The binder covers a patch of an anti-anti-sigma factor from Azoarcus where a β-strand runs beside an α-helix, with a short loop joining them. The binder is a nanobody, numbered sequentially along its chain rather than by an antibody scheme. All structures and binding effects described here are computed, not measured.

Target sequence: MSHPADTDQPDAEDRLRVALTGDVDIYAAETLKAQLLDQLLRTRVLELDLAEVSLIDTAGMQILVLLKRTAEREGRELRLSQHSATAAEAIQFLGLGPFFGDPLPIQPQWT

Starting nanobody: QVQLQESGGGLVQAGGSLRLSCAASGNPDVLRDAGWYRQAPGKEREFVAAILGRNLTIYADSVKGRFTISRDNAKNTVYLQMNSLKPEDTAVYYCASFSKEYWGQGTQVTVSS

Predicted complex (target, then binder):
Amino acid sequence: MSHPADTDQPDAEDRLRVALTGDVDIYAAETLKAQLLDQLLRTRVLELDLAEVSLIDTAGMQILVLLKRTAEREGRELRLSQHSATAAEAIQFLGLGPFFGDPLPIQPQWT
Amino acid sequence: QVQLQESGGGLVQAGGSLRLSCAASGNPDVLRDAGWYRQAPGKEREFVAAILGRNLTIYADSVKGRFTISRDNAKNTVYLQMNSLKPEDTAVYYCASFSKEYWGQGTQVTVSS
Repeated sequence: MSHPADTDQPDAEDRLRVALTGDVDIYAAETLKAQLLDQLLRTRVLELDLAEVSLIDTAGMQILVLLKRTAEREGRELRLSQHSATAAEAIQFLGLGPFFGDPLPIQPQWT
Repeated sequence: QVQLQESGGGLVQAGGSLRLSCAASGNPDVLRDAGWYRQAPGKEREFVAAILGRNLTIYADSVKGRFTISRDNAKNTVYLQMNSLKPEDTAVYYCASFSKEYWGQGTQVTVSS
């Protein structure tokens, strides 16, 4: 039985969260793919914090799609969260919201 | 032959700061995609931060907001600014070039409480 002070944060080893800042684009693509695939395979859940993403181009989006498909194939979970306006718009423009399945923070709720 | 030289480690009190440097000799492209890892005694090496492409930086959640990775292309050097250090940050820190799979020899960071 765990002591509350020793185990207040369960699942740290079962969940990995990394923050992306800047442009998720062709210039970073090959190294980013390798790094995120490595991290995905080390955990049950990989969460990508997209709050500070300023751009996702086609290559960047292809990496996110690959990660999602790989997670499903390997019995792991990819979560996208905290989407910047730019990240949310890119996902919505391509119709990929249902594919990823994460809530998007920008919804036109004003209508 | 490309060599990666880490520096800037040492002993610091909790709450303190250190700046690690990783200088590459030779080919300036070697640090275009670069990062930092750390390894505490008895533990596996873990990812800390990376800088990729033009401006993409990636941080492990445990260091986000406290550490900042940066690159100075003119000096062929990558930095890790470490603020608000905690005893759990104690480790040997390694610089890596992702494009050439080079690693530095490591620099010890020890954070006392």

On the target, the strand spans R17 to T21, the loop carries the acidic D23 and D25, and the helix presents Y27, A28, T31, L32 and Q35. The starting nanobody, which is the first lead, lays CDR2 along the strand and against the loop and helix. CDR1 and CDR3 also reach the helix.

## Variant 1: R54P

The binder's R54, in CDR2, rests against target Y27. With proline there, predicted binding is greatly reduced, and the swap is dropped. No reliable bound arrangement emerges. Proline removes a long, charged side chain and restricts the backbone, and either effect could upset this loop.

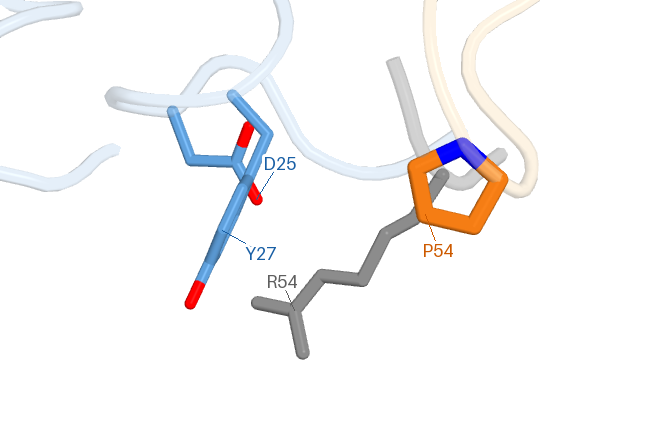
R54P laid onto the earlier pose near target D25 and Y27, with the old side chain gray, the new one orange and target residues blue. In every panel, a dashed line is a polar contact in that particular model; the text follows the consensus of the predictions, so the two can differ.

## Variant 2: R54Y+L56A+I58Y+Y59H

In CDR2, R54 touches target Y27, L56 meets D23, A28 and L32, I58 covers V18 and L20, and Y59 forms a backbone hydrogen bond with A19. These swaps together are expected to reduce affinity sharply, so none is kept. The complex cannot be modelled with confidence. Shrinking L56 while enlarging I58 may spoil the hydrophobic fit, but no single swap can be blamed.

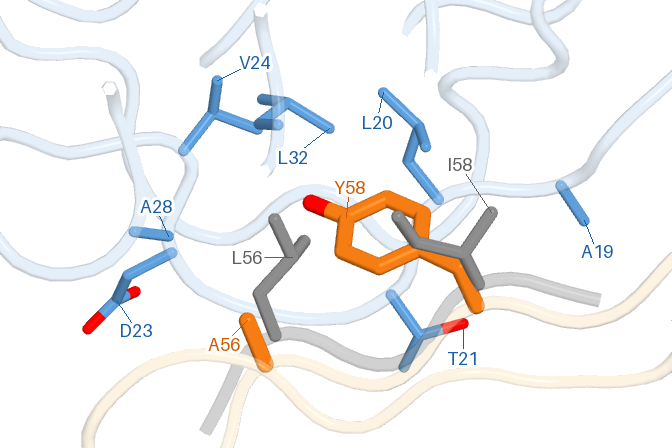
I58Y and L56A laid onto the earlier pose, with target L20, D23, A28 and L32 among the residues drawn.

## Variant 3: G53L

The binder's G53, in CDR2, only grazes target Y27 and A28. Leucine leaves predicted binding much reduced, and the lead stays. The variant finds no dependable position on the target. What looks like a gap to fill may be too tight for a side chain, or the loop may need backbone angles that glycine adopts most easily.

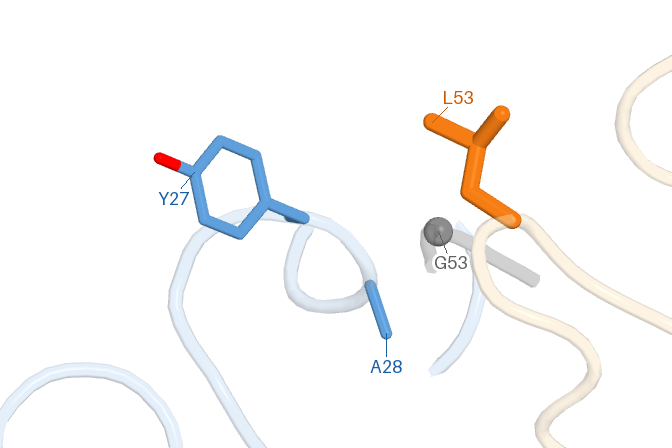
G53L beside target Y27 and A28.

## Variant 4: L52I

The binder's L52 lies against A28, T31 and L32 on the target helix. Isoleucine is expected to enhance affinity, and this variant becomes the current lead. I52 keeps A28 and T31 but loses L32, so added contact does not explain the gain. Its branch near the backbone might suit the local shape while keeping the position hydrophobic.

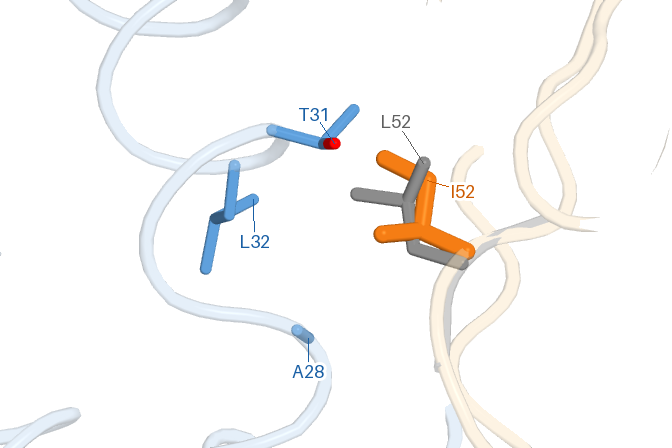
L52I against target A28, T31 and L32.

## Variant 5: I52T

The lead's I52 touches target A28 and T31. Predicted binding is severely reduced with threonine, so I52 remains. No trustworthy complex is obtained. Threonine branches like isoleucine but is smaller and carries a hydroxyl, which suggests that this spot needs nonpolar bulk more than a particular branching pattern.

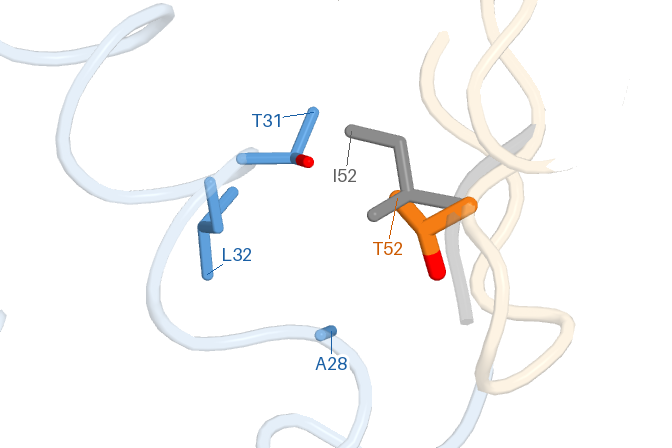
I52T laid onto the earlier pose near target A28, T31 and L32.

## Variant 6: G53N

The binder's G53 still makes only glancing contact with target Y27 and A28. Asparagine is expected to reduce affinity and is not adopted. N53 now leans on Y27, while the binder's R54 loses its packing and hydrogen bond there and forms a salt bridge with target D23. The binder's L56 also leaves D23. Despite some new contacts elsewhere, a side chain at 53 seems to displace its neighbors.

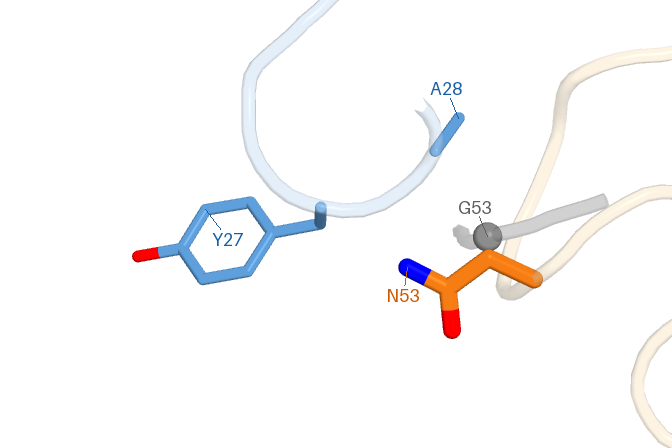
G53N beside target Y27 and A28.

## Variant 7: F98L

In CDR3, F98 sits against target T31 and Q35. With leucine, predicted binding is improved, and the current lead now carries L52I+F98L. L98 touches the same residues, while the binder's R54 loses its hydrogen bond to Y27. The contacts offer no clear explanation, though a smaller hydrophobic side chain may fit the helix more comfortably than a ring.

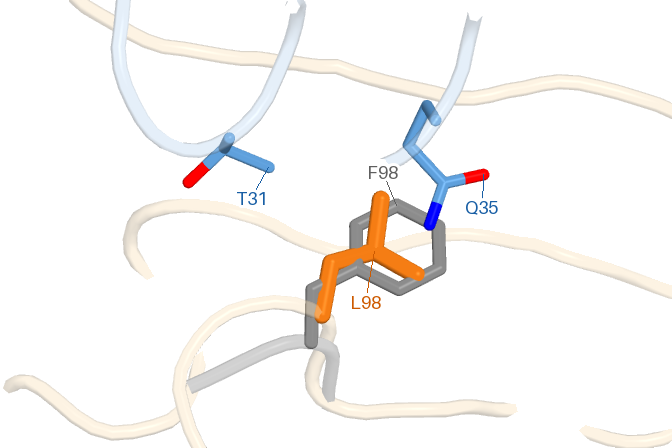
F98L against target T31 and Q35.

## Variant 8: I58L

The binder's I58 covers V18 and L20 on the target strand. Predicted binding is essentially unchanged by leucine, and the lead keeps I58. L58 holds those contacts and also reaches L32 on the helix. This hydrophobic patch appears to accept either isomer, and an extra contact need not bring a gain.

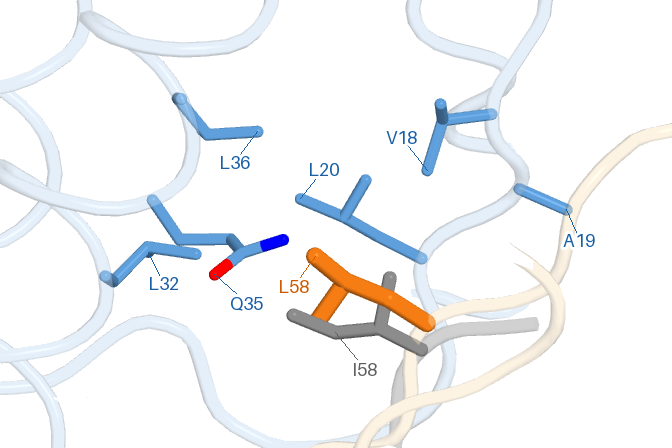
I58L among target V18, L20, L32 and their neighbors.

## Variant 9: L56K+T57P+I58T+Y59F

The binder's L56 and I58 pack between the target's strand and helix, while T57 and Y59 pair through their backbones with target T21 and A19. Affinity is expected to fall steeply with this set, which is discarded. The model gives no credible bound position. Proline lacks the backbone NH used in strand pairing, and lysine and threonine bring polar groups to a greasy surface. Any of these could contribute.

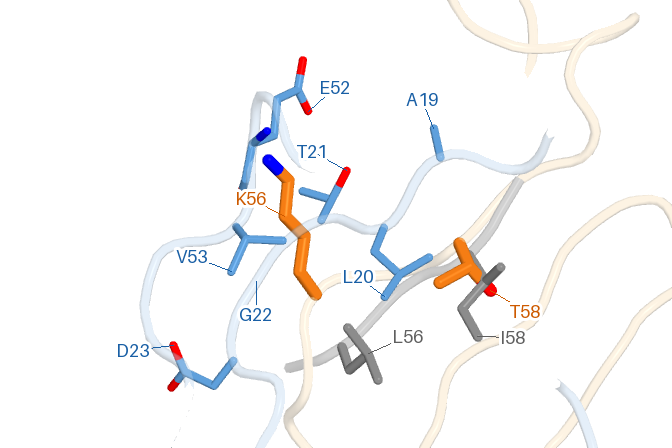
L56K and I58T laid onto the earlier pose near target residues including A19, L20, T21 and D23.

## Variant 10: D33Q+I52K+T57Q+Y59K

D33, in CDR1, touches and hydrogen-bonds to target T31, and I52 meets A28 and T31. T57 and Y59 pair with the target strand. Predicted binding is reduced, and the lead stands.

Q57 and K59 retain the backbone bonds, which need no particular side chain, and Q33 still bonds to T31. K52 leaves A28, touches T31, L32 and Q35, and hydrogen-bonds to Q35, while the binder's Y37 loses its own bond to Q35. A charge near the hydrophobic helix face may be costly, but its effect is not isolated.

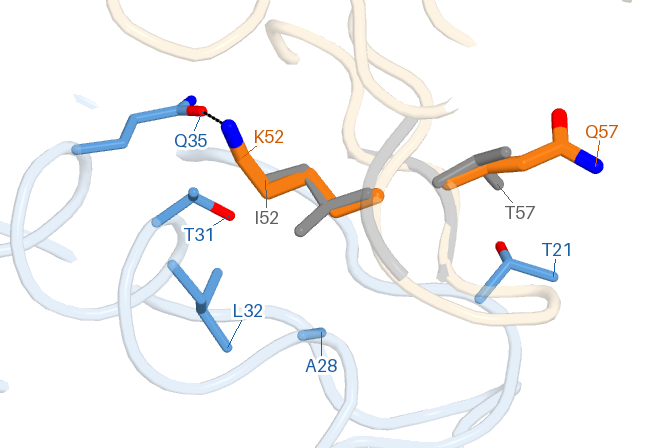
I52K and T57Q with target T21, A28, T31, L32 and Q35.

## Variant 11: N55H+L56F+T57R+I58E

The binder's N55 hydrogen-bonds to both the side chain and backbone of target D23. L56 lies on D23, A28 and L32, T57 pairs with T21, and I58 covers V18 and L20. The combination is expected to reduce affinity greatly and goes no further. Its placement on the target is unresolved. Burying glutamate against hydrophobic residues and disturbing the bonds to D23 are both plausible causes.

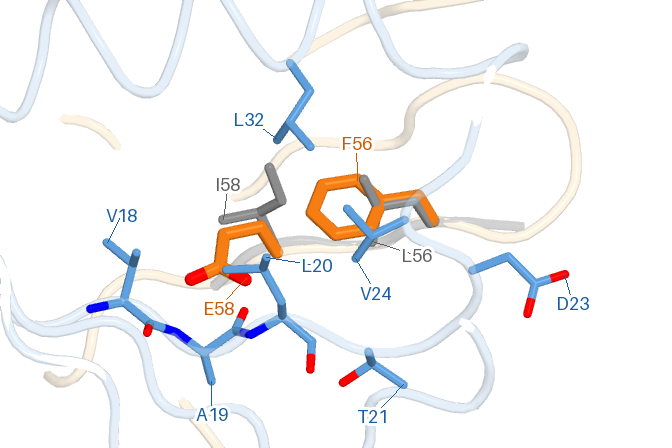
L56F and I58E laid onto the earlier pose near target residues including V18, L20, D23 and L32.

## Variant 12: R54T+L56M+L98V+S99A

In the current lead, R54 touches target Y27 and forms a salt bridge with D25, and L56 contacts D23, A28 and L32. In CDR3, L98 meets T31 and Q35, and S99 brushes T31. Predicted binding is strongly reduced, so all these swaps are left behind.

T54 and A99 make no lasting contact, and V98 keeps only T31. M56 shifts off the helix toward target T21, G22, D23 and V24, and the binder's N55 loses its bond to the D23 backbone. The grip on both loop and helix seems to loosen, with no single culprit.

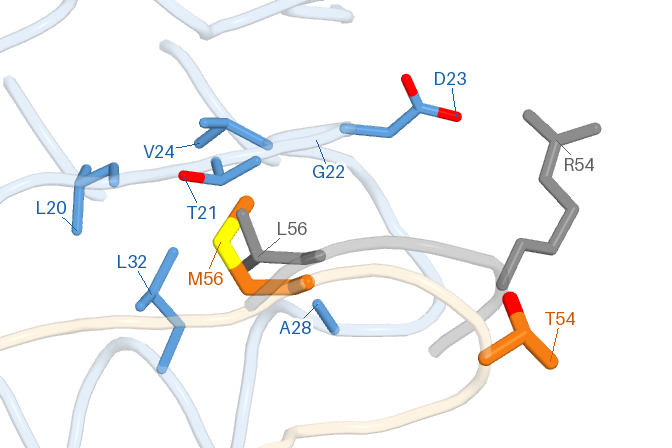
L56M and R54T with target residues including T21, D23, V24, A28 and L32.

## Variant 13: Y59F

The binder's Y59 bonds to target A19 through its backbone. Removing the hydroxyl leaves predicted binding about the same, and the lead retains tyrosine. F59 makes the same bond, so the hydroxyl appears dispensable. Nearby, the framework's K64 trades target T21 and E52 for a salt bridge with D49.

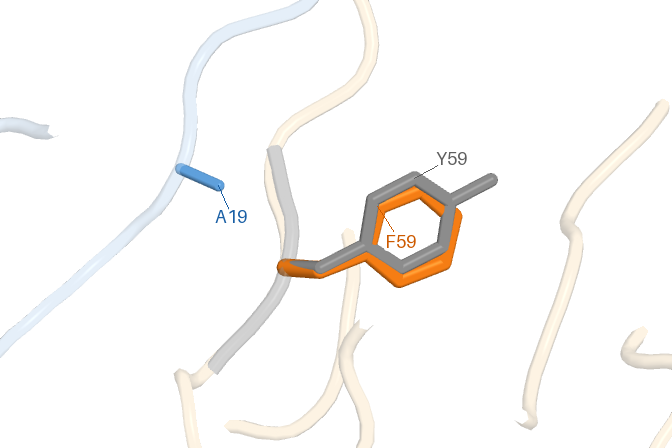
Y59F beside target A19.

## Variant 14: D33R

The binder's D33 rests on target T31 and hydrogen-bonds to it. Arginine is expected to reduce affinity substantially and is rejected. R33 preserves both interactions, but the surroundings shift. The binder's I52 moves from A28 toward Q35, R54 leaves Y27, and Y37 loses its bond to Q35. The long, positive side chain probably disturbs how the binder sits on the helix.

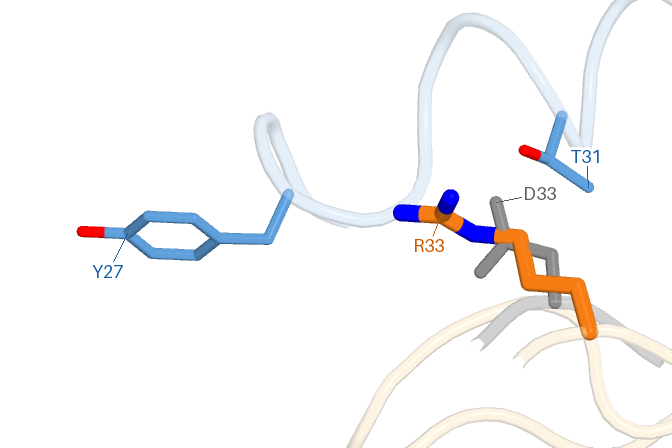
D33R near target Y27 and T31.

## Variant 15: D33S+I52M+T57S+I58L

The binder's D33 and I52 face the helix around target T31, T57 pairs with T21, and I58 covers V18 and L20. Predicted binding is improved, and this becomes the current lead.

M52 spans target A28, T31, L32 and Q35, L58 adds L32, and S57 keeps the strand pairing. S33 touches T31 without a hydrogen bond. The binder's K100 gains a salt bridge with target D38, though it also approaches the positive R42. Broader coverage by flexible, nonpolar methionine is a plausible reason for the gain, particularly as I58L alone was neutral, but M52 is not tested separately.

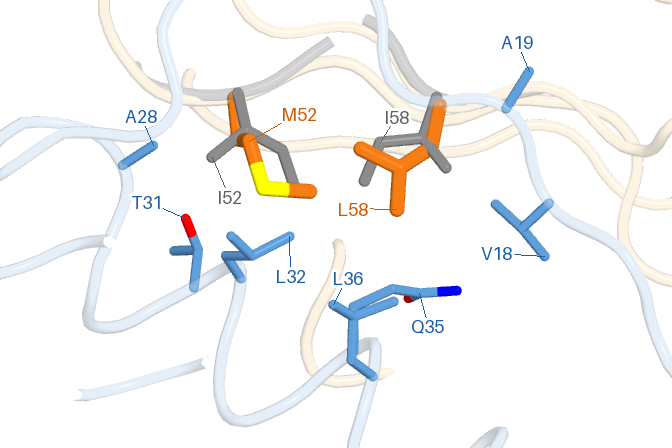
I58L and I52M with target residues including V18, A28, T31, L32 and Q35.

## Variant 16: S33D

The lead's S33 lies against target T31. Restoring aspartate is expected to leave affinity about level, and serine stays. Hydrogen bonds return between D33 and T31 and between the binder's Y37 and target Q35, while K100 loses both its salt bridge and its approach to R42. These changes may offset one another. D33S therefore seems unlikely to account for the preceding gain.

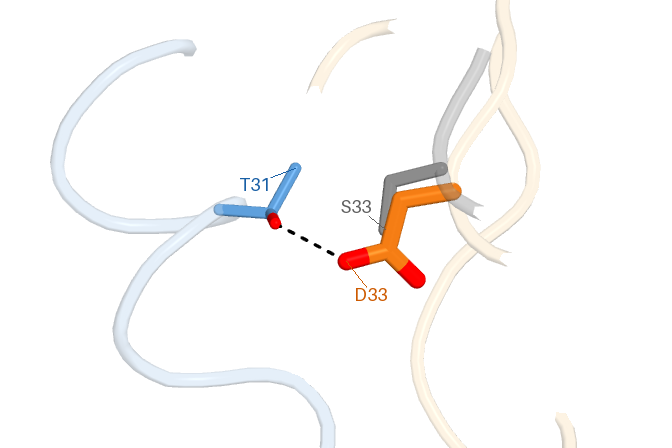
S33D beside target T31.

## Variant 17: G53S+R54L+N55Y+Y59I

The binder's G53 skims target Y27 and A28, and R54 touches Y27 while forming salt bridges with D23 and D25. N55 hydrogen-bonds to D23, and Y59 pairs with A19. Predicted binding is drastically reduced, and the lead is unchanged. No convincing complex forms in the model. The set gives up the glycine and the polar partners of the acidic loop at once, so their shares cannot be separated.

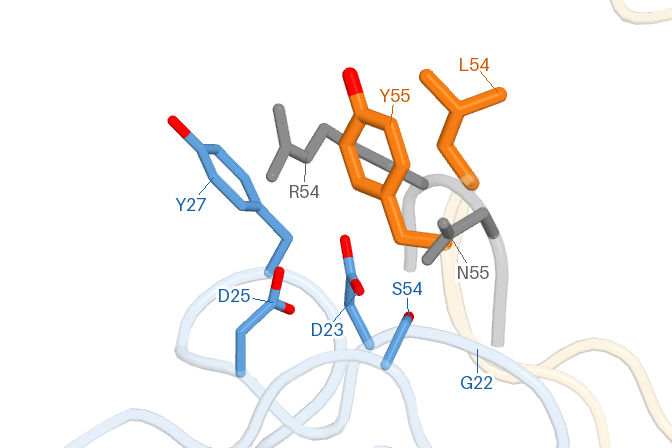
R54L and N55Y laid onto the earlier pose near target residues including D23, D25 and Y27.

## What this target wants

The best design overall is variant 15, which differs from the start by D33S+L52M+T57S+I58L+F98L. Its interface is modelled with confidence, and its predicted binding is greatly improved over the starting nanobody.

Final nanobody: QVQLQESGGGLVQAGGSLRLSCAASGNPDVLRSAGWYRQAPGKEREFVAAIMGRNLSLYADSVKGRFTISRDNAKNTVYLQMNSLKPEDTAVYYCASLSKEYWGQGTQVTVSS

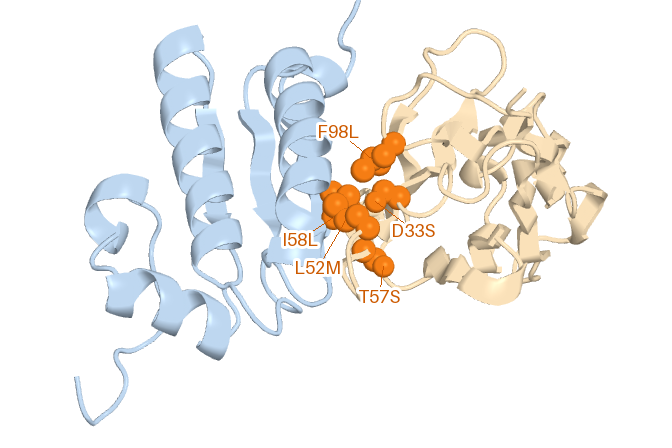
The whole final complex, with the target pale blue, the binder pale orange and side chains that differ from the start as orange spheres.

The predictions favor an interface carried mainly by CDR2. Binder positions 57, 59 and 61 pair through their backbones with target T21, A19 and R17. Side chains at 57 and 59 can vary, provided the backbone can still pair. Between strand and helix, the favored side chains are aliphatic: leucine at 56, leucine or isoleucine at 58, and isoleucine or methionine at 52. At 98, leucine is preferred to phenylalanine against the helix.

By the target's acidic loop, the predictions favor keeping G53, R54 and N55, with arginine pairing with D23 and D25 and asparagine bonding to D23. Support for N55 and L56 is less direct, since they change only in combinations. Position 33 suits a short polar residue, either serine or aspartate.

The models argue against a side chain at 53, proline at 54, threonine at 52 and arginine at 33. More tentatively, they also disfavor proline in the paired strand and charged or polar groups on the hydrophobic patch around target V18, L20 and L32.